# A minibinder interface on a Bacillota chemotaxis protein

The starting design is an 85-residue helical minibinder that lies against a chemotaxis protein from Bacillota, or possibly one domain of it. All structures and binding outcomes described here are computational predictions, and none comes from an experiment.

Target sequence: MKKGNIILLNGVSSSGKTTVAKALLNKLPDYFHYSLDSFDLVIEQMEDRDNNRLIPVATEYYFHRTIAMFADTGVNLIVDHVIHDAFTREDWQKSLSGYPVMSVGVFCPLDELERREKERGDRRIGQAKEQLEFVHMEEVYDLKVDTFRDGLEGCVEKILQQMQAELE

Starting design: MFDKQFLGIAKFIMRYAKDEKQAKKFEKEAEKRHKKDKEVLEDALKFVKMVQNGDDDEKIYKLFYKLYVESPLFRQQIARIIRRS

Folding the sequences together gives this model.
Amino acid sequence: MKKGNIILLNGVSSSGKTTVAKALLNKLPDYFHYSLDSFDLVIEQMEDRDNNRLIPVATEYYFHRTIAMFADTGVNLIVDHVIHDAFTREDWQKSLSGYPVMSVGVFCPLDELERREKERGDRRIGQAKEQLEFVHMEEVYDLKVDTFRDGLEGCVEKILQQMQAELE
Amino acid sequence: MFDKQFLGIAKFIMRYAKDEKQAKKFEKEAEKRHKKDKEVLEDALKFVKMVQNGDDDEKIYKLFYKLYVESPLFRQQIARIIRRS
């Protein structure tokens, strides 16, 4: 009856959440990466946009409940998320407040975020700066990491150390 | 009057909708997503028009707030823009 553990990685898309998640998997062989973005692609594939057949429920509603379903069966997850508003935050809390969640804020300095946006070339410059006005707001993290200042290996080490501290 | 997190989202979407290409994408998505809800569709298209015309920001915030609070489908549209744009 032991619930699976949940590592929540929250931050803007250009902050390096997915890269950290993948690097964590190398150290945590009994964890699985579960991404809001990947799940939303599944939802989008179910829809028929040409015939206006769209799912009328927020993707995050299903995402949060499926996280709980995995944890209820003892599956450990690295959850890759963007909690952007009060509706999403409230639904997360409603669905997962009784679960073993370690919340990690994933940060990156603004000038590096802008450099990463420039390299992509497919986004409006300055979007990450604007998203920081509402992502992370009112979030309380167990740990904050910075993908540029700490580096990838540094982020992983901080997360592993925090996990070990919570066991003791 | 509006909380800071809401204002951050509204401003982000207003900046998104100022670009003509993104405004057209927004309108096309709104037409597909809100076809069965005439009031929401009309308000979503009005939002884009007000942004493009440079209307008063407070009037735009009020319209966006109405849409955002009252329509889960509008919130989905916005959430996808935040994640994918």

Binder helix 5 presents R80, R83 and R84 to an acidic patch formed by target D40, E44, E47 and E60, while its I82 rests against target H84 and F134. Helix 1 runs along the target surface from Q127 to M137, helix 2 meets the target loop around R49, and Y68 of helix 4 reaches target D85 and F87. Each round mutates the parent sequence, meaning the best design so far, and is judged against it.

## The C-terminal helix and helix 1

In round 1, R83P is predicted to be far worse than the parent sequence. Binder R83 lies against target L36 and forms salt bridges with D40 and E60, whereas the mutant cannot be placed reliably on the target. Proline removes the charge and tends to disrupt helices, and either effect could be responsible.

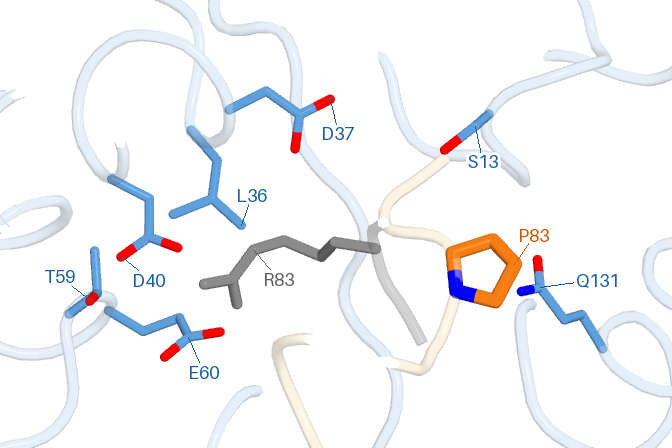
R83P, overlaid on the earlier design's pose near target L36, D40 and E60, with the old side chain gray, the new one orange and target residues blue. Only one of the repeated predictions is pictured each time, with dashes for its possible hydrogen bonds; some don't hold up in repeat predictions, and the text doesn't count them.

After A79S in round 2, the predicted affinity is higher. The alanine only grazes target E60 and H84, but serine hydrogen-bonds to E60, suggesting that a small hydroxyl suits this carboxylate. Nearby, binder Q76 trades a hydrogen bond to the target I55 backbone for one to T59. A79S enters the parent sequence.

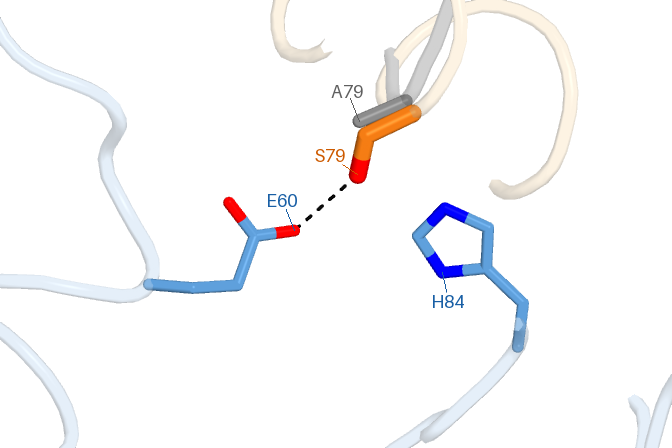
A79S beside target E60 and H84.

Following G8R and S85N in round 3, the modelled complex is less stable. Binder R8 lies against target E133 and F134, which glycine scarcely reaches, and bonds to the E133 backbone. N85 keeps a backbone hydrogen bond to target Q127 and adds one to R123. However, binder Q5 loses its contacts with target A86 and F134, which may outweigh these gains. Neither mutation can be blamed individually, and both are dropped.

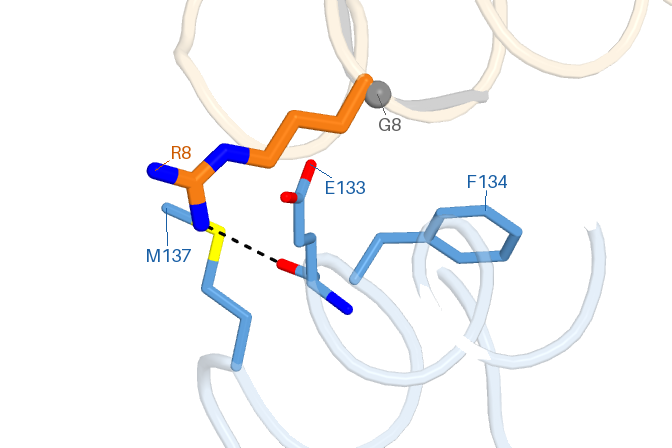
G8R beside target E133, F134 and M137.

In round 4, R83H with R84F makes the binder less sticky in the prediction. The parent's arginines form salt bridges, R83 with target D37, D40 and E60, and R84 with D40 and E44. Histidine instead hydrogen-bonds to target E60 and H84 and touches L36 and V82, while phenylalanine sits against D37 and D40. The individual effects are unresolved, but largely neutral rings seem poor substitutes for positive charge here, and the arginines stay.

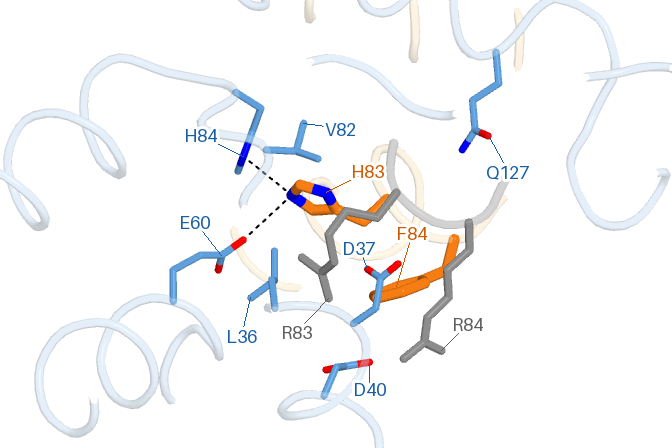
R83H and R84F near target L36, D37, D40, E44's neighbourhood, E60 and H84.

Round 5 introduces I82Q, which is computed to be far worse than the parent sequence. The isoleucine nestles against target H84 and F134, with its backbone bonded to Q131. Glutamine yields no dependable binding arrangement, probably because a polar amide cannot replace hydrocarbon against these rings.

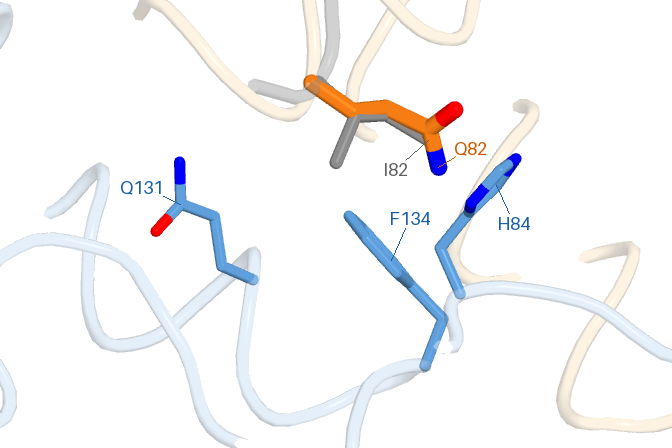
I82Q beside target H84, Q131 and F134.

## Around target D85 and F87

After I9Q and K32E in round 6, the expected affinity is much lower. In the parent, binder I9 touches target H84, D85 and F134, and K32 hydrogen-bonds to the target R49 backbone. The double mutant has no trustworthy pose. Adding polarity next to F134 is one plausible cause, but the charge reversal at position 32 could also be responsible.

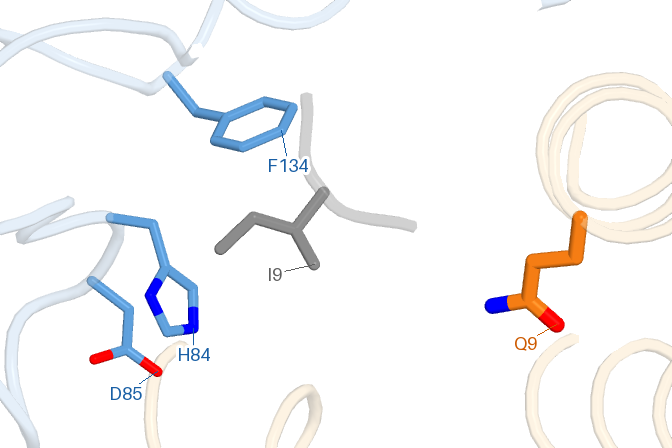
I9Q, overlaid on the earlier design's pose near target H84, D85 and F134.

Following R75Y in round 7, the predicted complex is far less stable. Binder R75 lies against target F87, and with tyrosine the binder's placement becomes uncertain. An arginine can stack favorably on an aromatic ring, and a stiffer phenol may not fit the same space, although this contact alone hardly explains so large a loss.

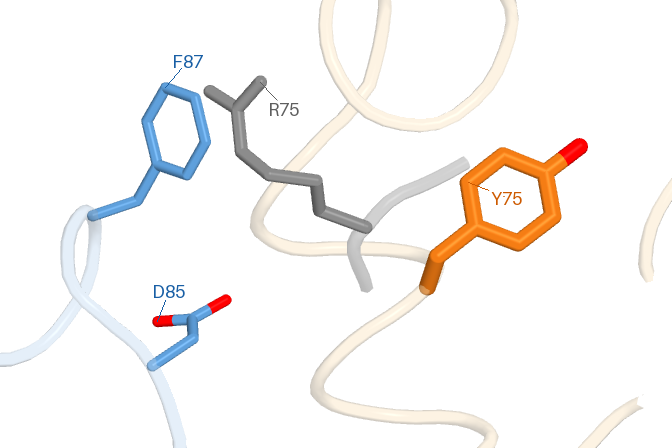
R75Y, overlaid on the earlier design's pose near target D85 and F87.

In round 8, Y68E leaves the modelled binder much less adhesive. The tyrosine hydrogen-bonds to target H84 and D85 and rests against D85 and F87, while no convincing complex emerges for glutamate. The mutation removes a ring and would put negative charge near D85, both likely penalties. The parent still carries only A79S.

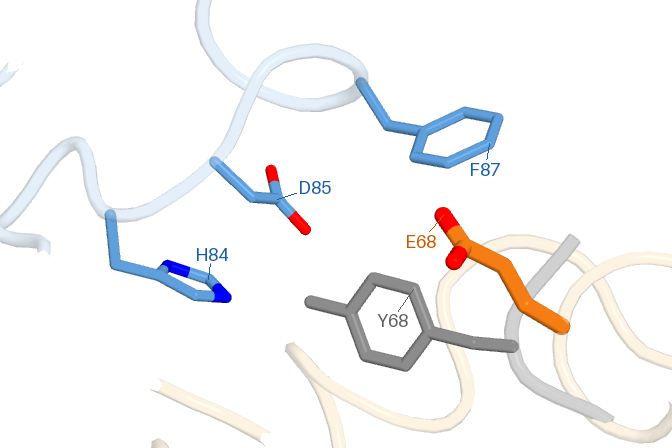
Y68E, overlaid on the earlier design's pose near target H84, D85 and F87.

## Near target R124 and E130

Round 9 tests R15D, which is predicted to be better than the parent sequence. Binder R15 forms a salt bridge with target E130, whereas aspartate keeps touching E130 but brings a like charge close to it. This local change does not explain the gain. New contacts elsewhere, binder E29 against target R49 and binder L73 against target L54, may reflect a shift in seating. R15D is carried forward.

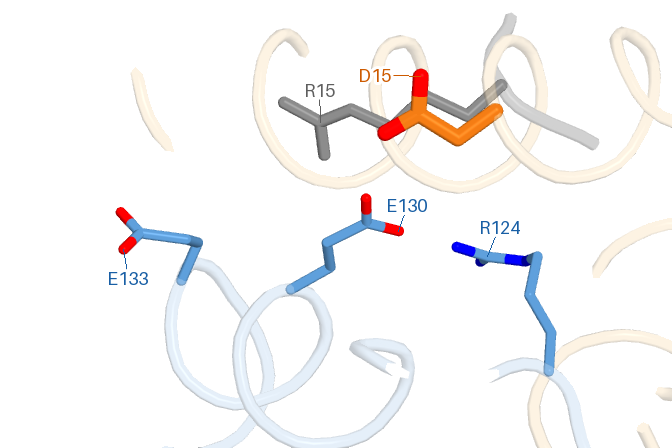
R15D near target R124, E130 and E133.

After Q22Y in round 10, the computed affinity is about the same. The glutamine only brushes target R124, and tyrosine makes fuller contact with it. That extra contact apparently contributes little, and Q22 stays.

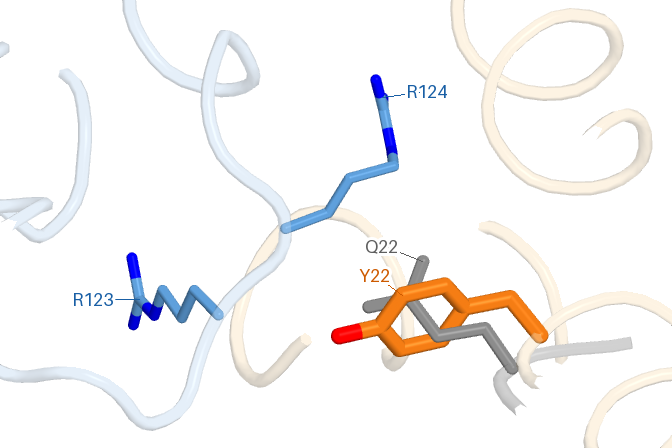
Q22Y near target R123 and R124.

## The target loop around P56 and the F134 surface

Following L73N in round 11, the modelled complex is more stable. Leucine touches target L54 and P56, while asparagine keeps only P56. Binder K32 and R33 gain hydrogen bonds to the backbones of target R49 and I55, respectively, and binder Q76 settles against target A58. Some contacts with target R49, D50 and N52 disappear. The smaller, polar residue may let the binder fit this loop better, and L73N joins the parent sequence.

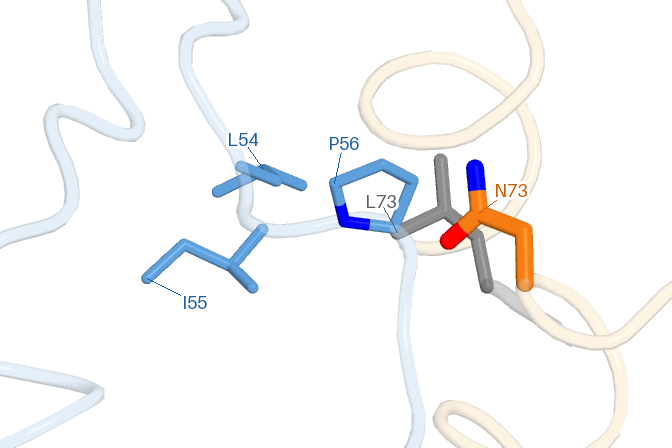
L73N beside target L54, I55 and P56.

In round 12, Q5V reduces the binder's predicted stickiness. The glutamine hydrogen-bonds to target R89 and to the backbones of H84, A86 and F134. Valine touches target D85, M137 and E138, but its side chain cannot form hydrogen bonds, which likely accounts for the loss. Q5 is retained.

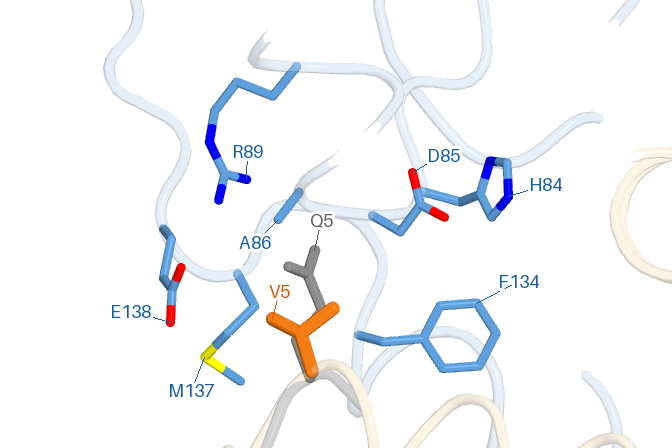
Q5V among target H84, D85, A86, R89, F134, M137 and E138.

Round 13 combines I9V and K35A, and the pair is computed to be better than the parent sequence. Binder V9 keeps the contact with target F134 but gives up H84 and D85, and A35 rests against target N52, which lysine hardly reaches. Binder R80 also moves against target D40, while binder Q5 loses its bond to the target H84 backbone. Smaller side chains may ease the fit, though neither mutation is tested alone. Both are carried forward.

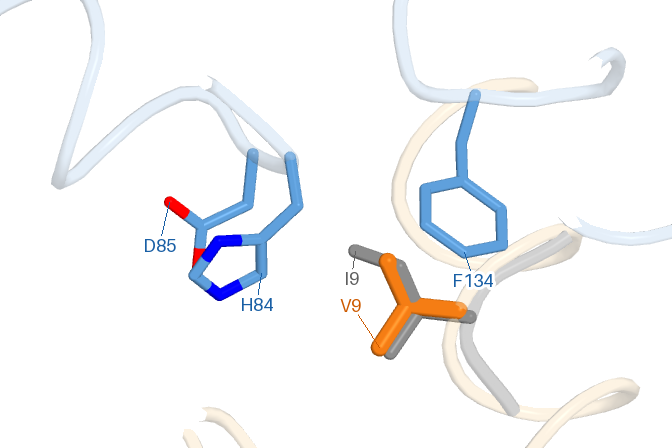
I9V beside target H84, D85 and F134.

## Helix 1 and the loop after helix 2

After F12Y in round 14, the expected affinity is essentially unchanged. Both rings lie against target Q127, E130, Q131 and F134, and tyrosine adds hydrogen bonds to Q127 and Q131. These may merely repay the cost of taking the polar groups out of water. F12 stays.

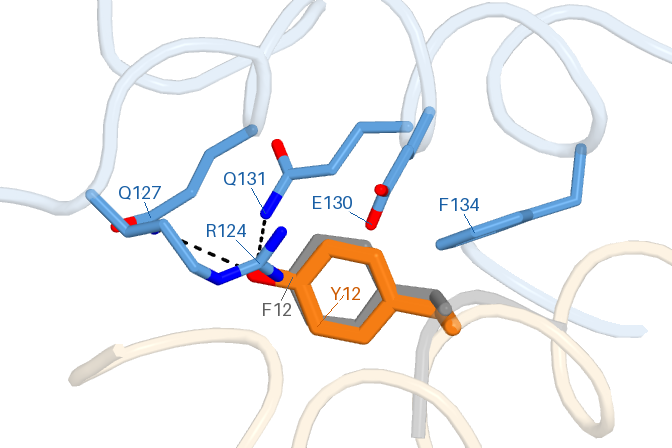
F12Y near target Q127, E130, Q131 and F134.

Following A35L in round 15, the predicted complex is about equally stable. Alanine and leucine both touch target N52, so the extra bulk seems to find no further partner. A35 remains.

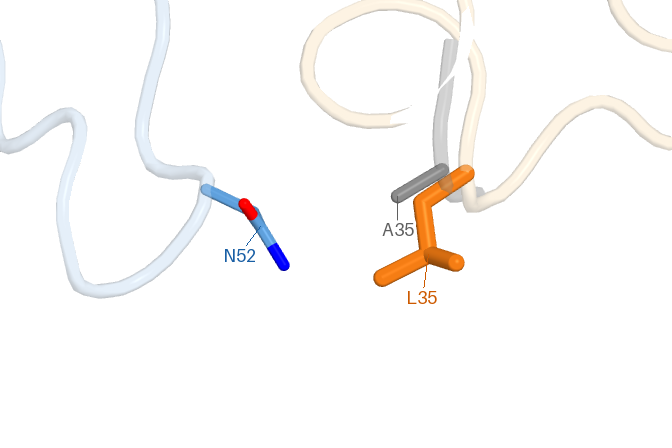
A35L beside target N52.

In round 16, Y16H makes the modelled binder neither appreciably more nor less sticky. Either ring only skims target R124, consistent with a peripheral position, and the parent keeps Y16.

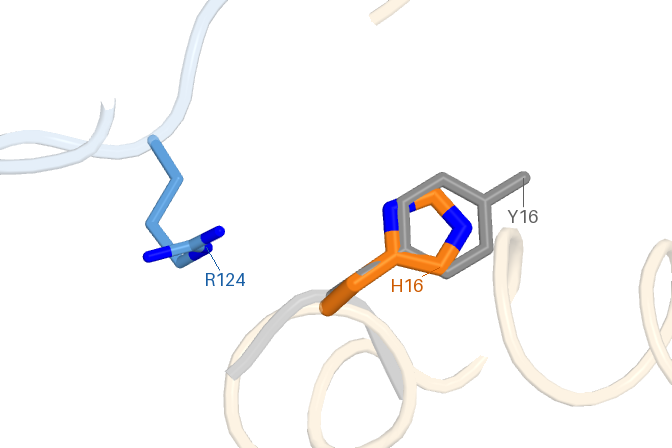
Y16H near target R124.

Round 17 introduces F12M, which is predicted to be roughly equivalent to the parent sequence. Methionine preserves contact with target E130, Q131 and F134 but not Q127, and binder D15 loses touch with E130. As with tyrosine, a sizeable, mostly nonpolar side chain appears sufficient. F12 is retained.

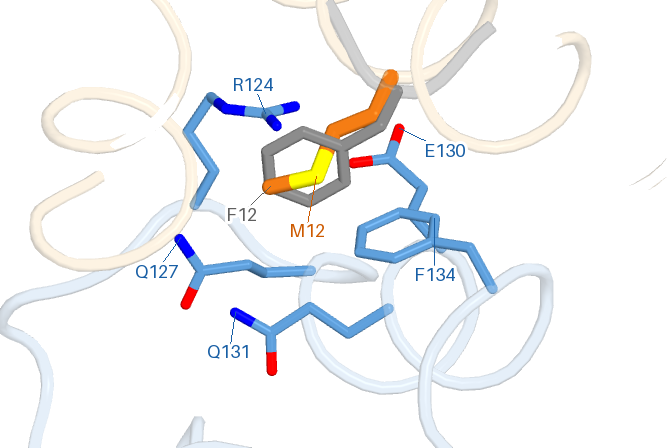
F12M near target Q127, E130, Q131 and F134.

## The resulting interface

The best design overall is the round 13 sequence, carrying I9V, R15D, K35A, L73N and A79S. It has a confidently modelled interface and is predicted to bind far better than the starting design.

Final design: MFDKQFLGVAKFIMDYAKDEKQAKKFEKEAEKRHAKDKEVLEDALKFVKMVQNGDDDEKIYKLFYKLYVESPNFRQQISRIIRRS

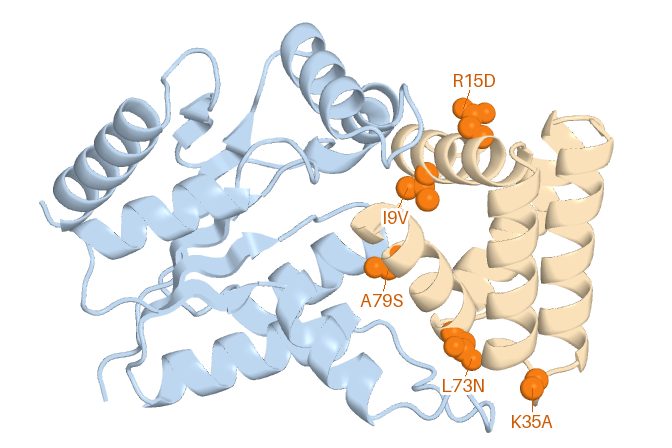
The whole final complex, with the target pale blue, the binder pale orange and side chains that differ from the start as orange spheres.

The predictions favor a binder that meets the target's acidic patch with arginines, notably at positions 83 and 84, and offers target E60 a small hydroxyl from position 79. Around target H84, D85, F87 and F134, they favor hydrophobic I82, aromatic and hydrogen-bonding Y68, the arginine at 75 and the amide of Q5. Asparagine is preferred to leucine at binder position 73, and V9 with A35 is favored as a pair. Aspartate is preferred to arginine at 15, for reasons the contacts leave unclear. Binder positions 12, 16, 22 and 35 tolerate the alternatives tried without clear benefit.

The predictions most strongly disfavor proline at 83, glutamine at 82, tyrosine at 75, glutamate at 68 and the I9Q and K32E combination. They also argue against Q5V, R83H with R84F, and G8R with S85N.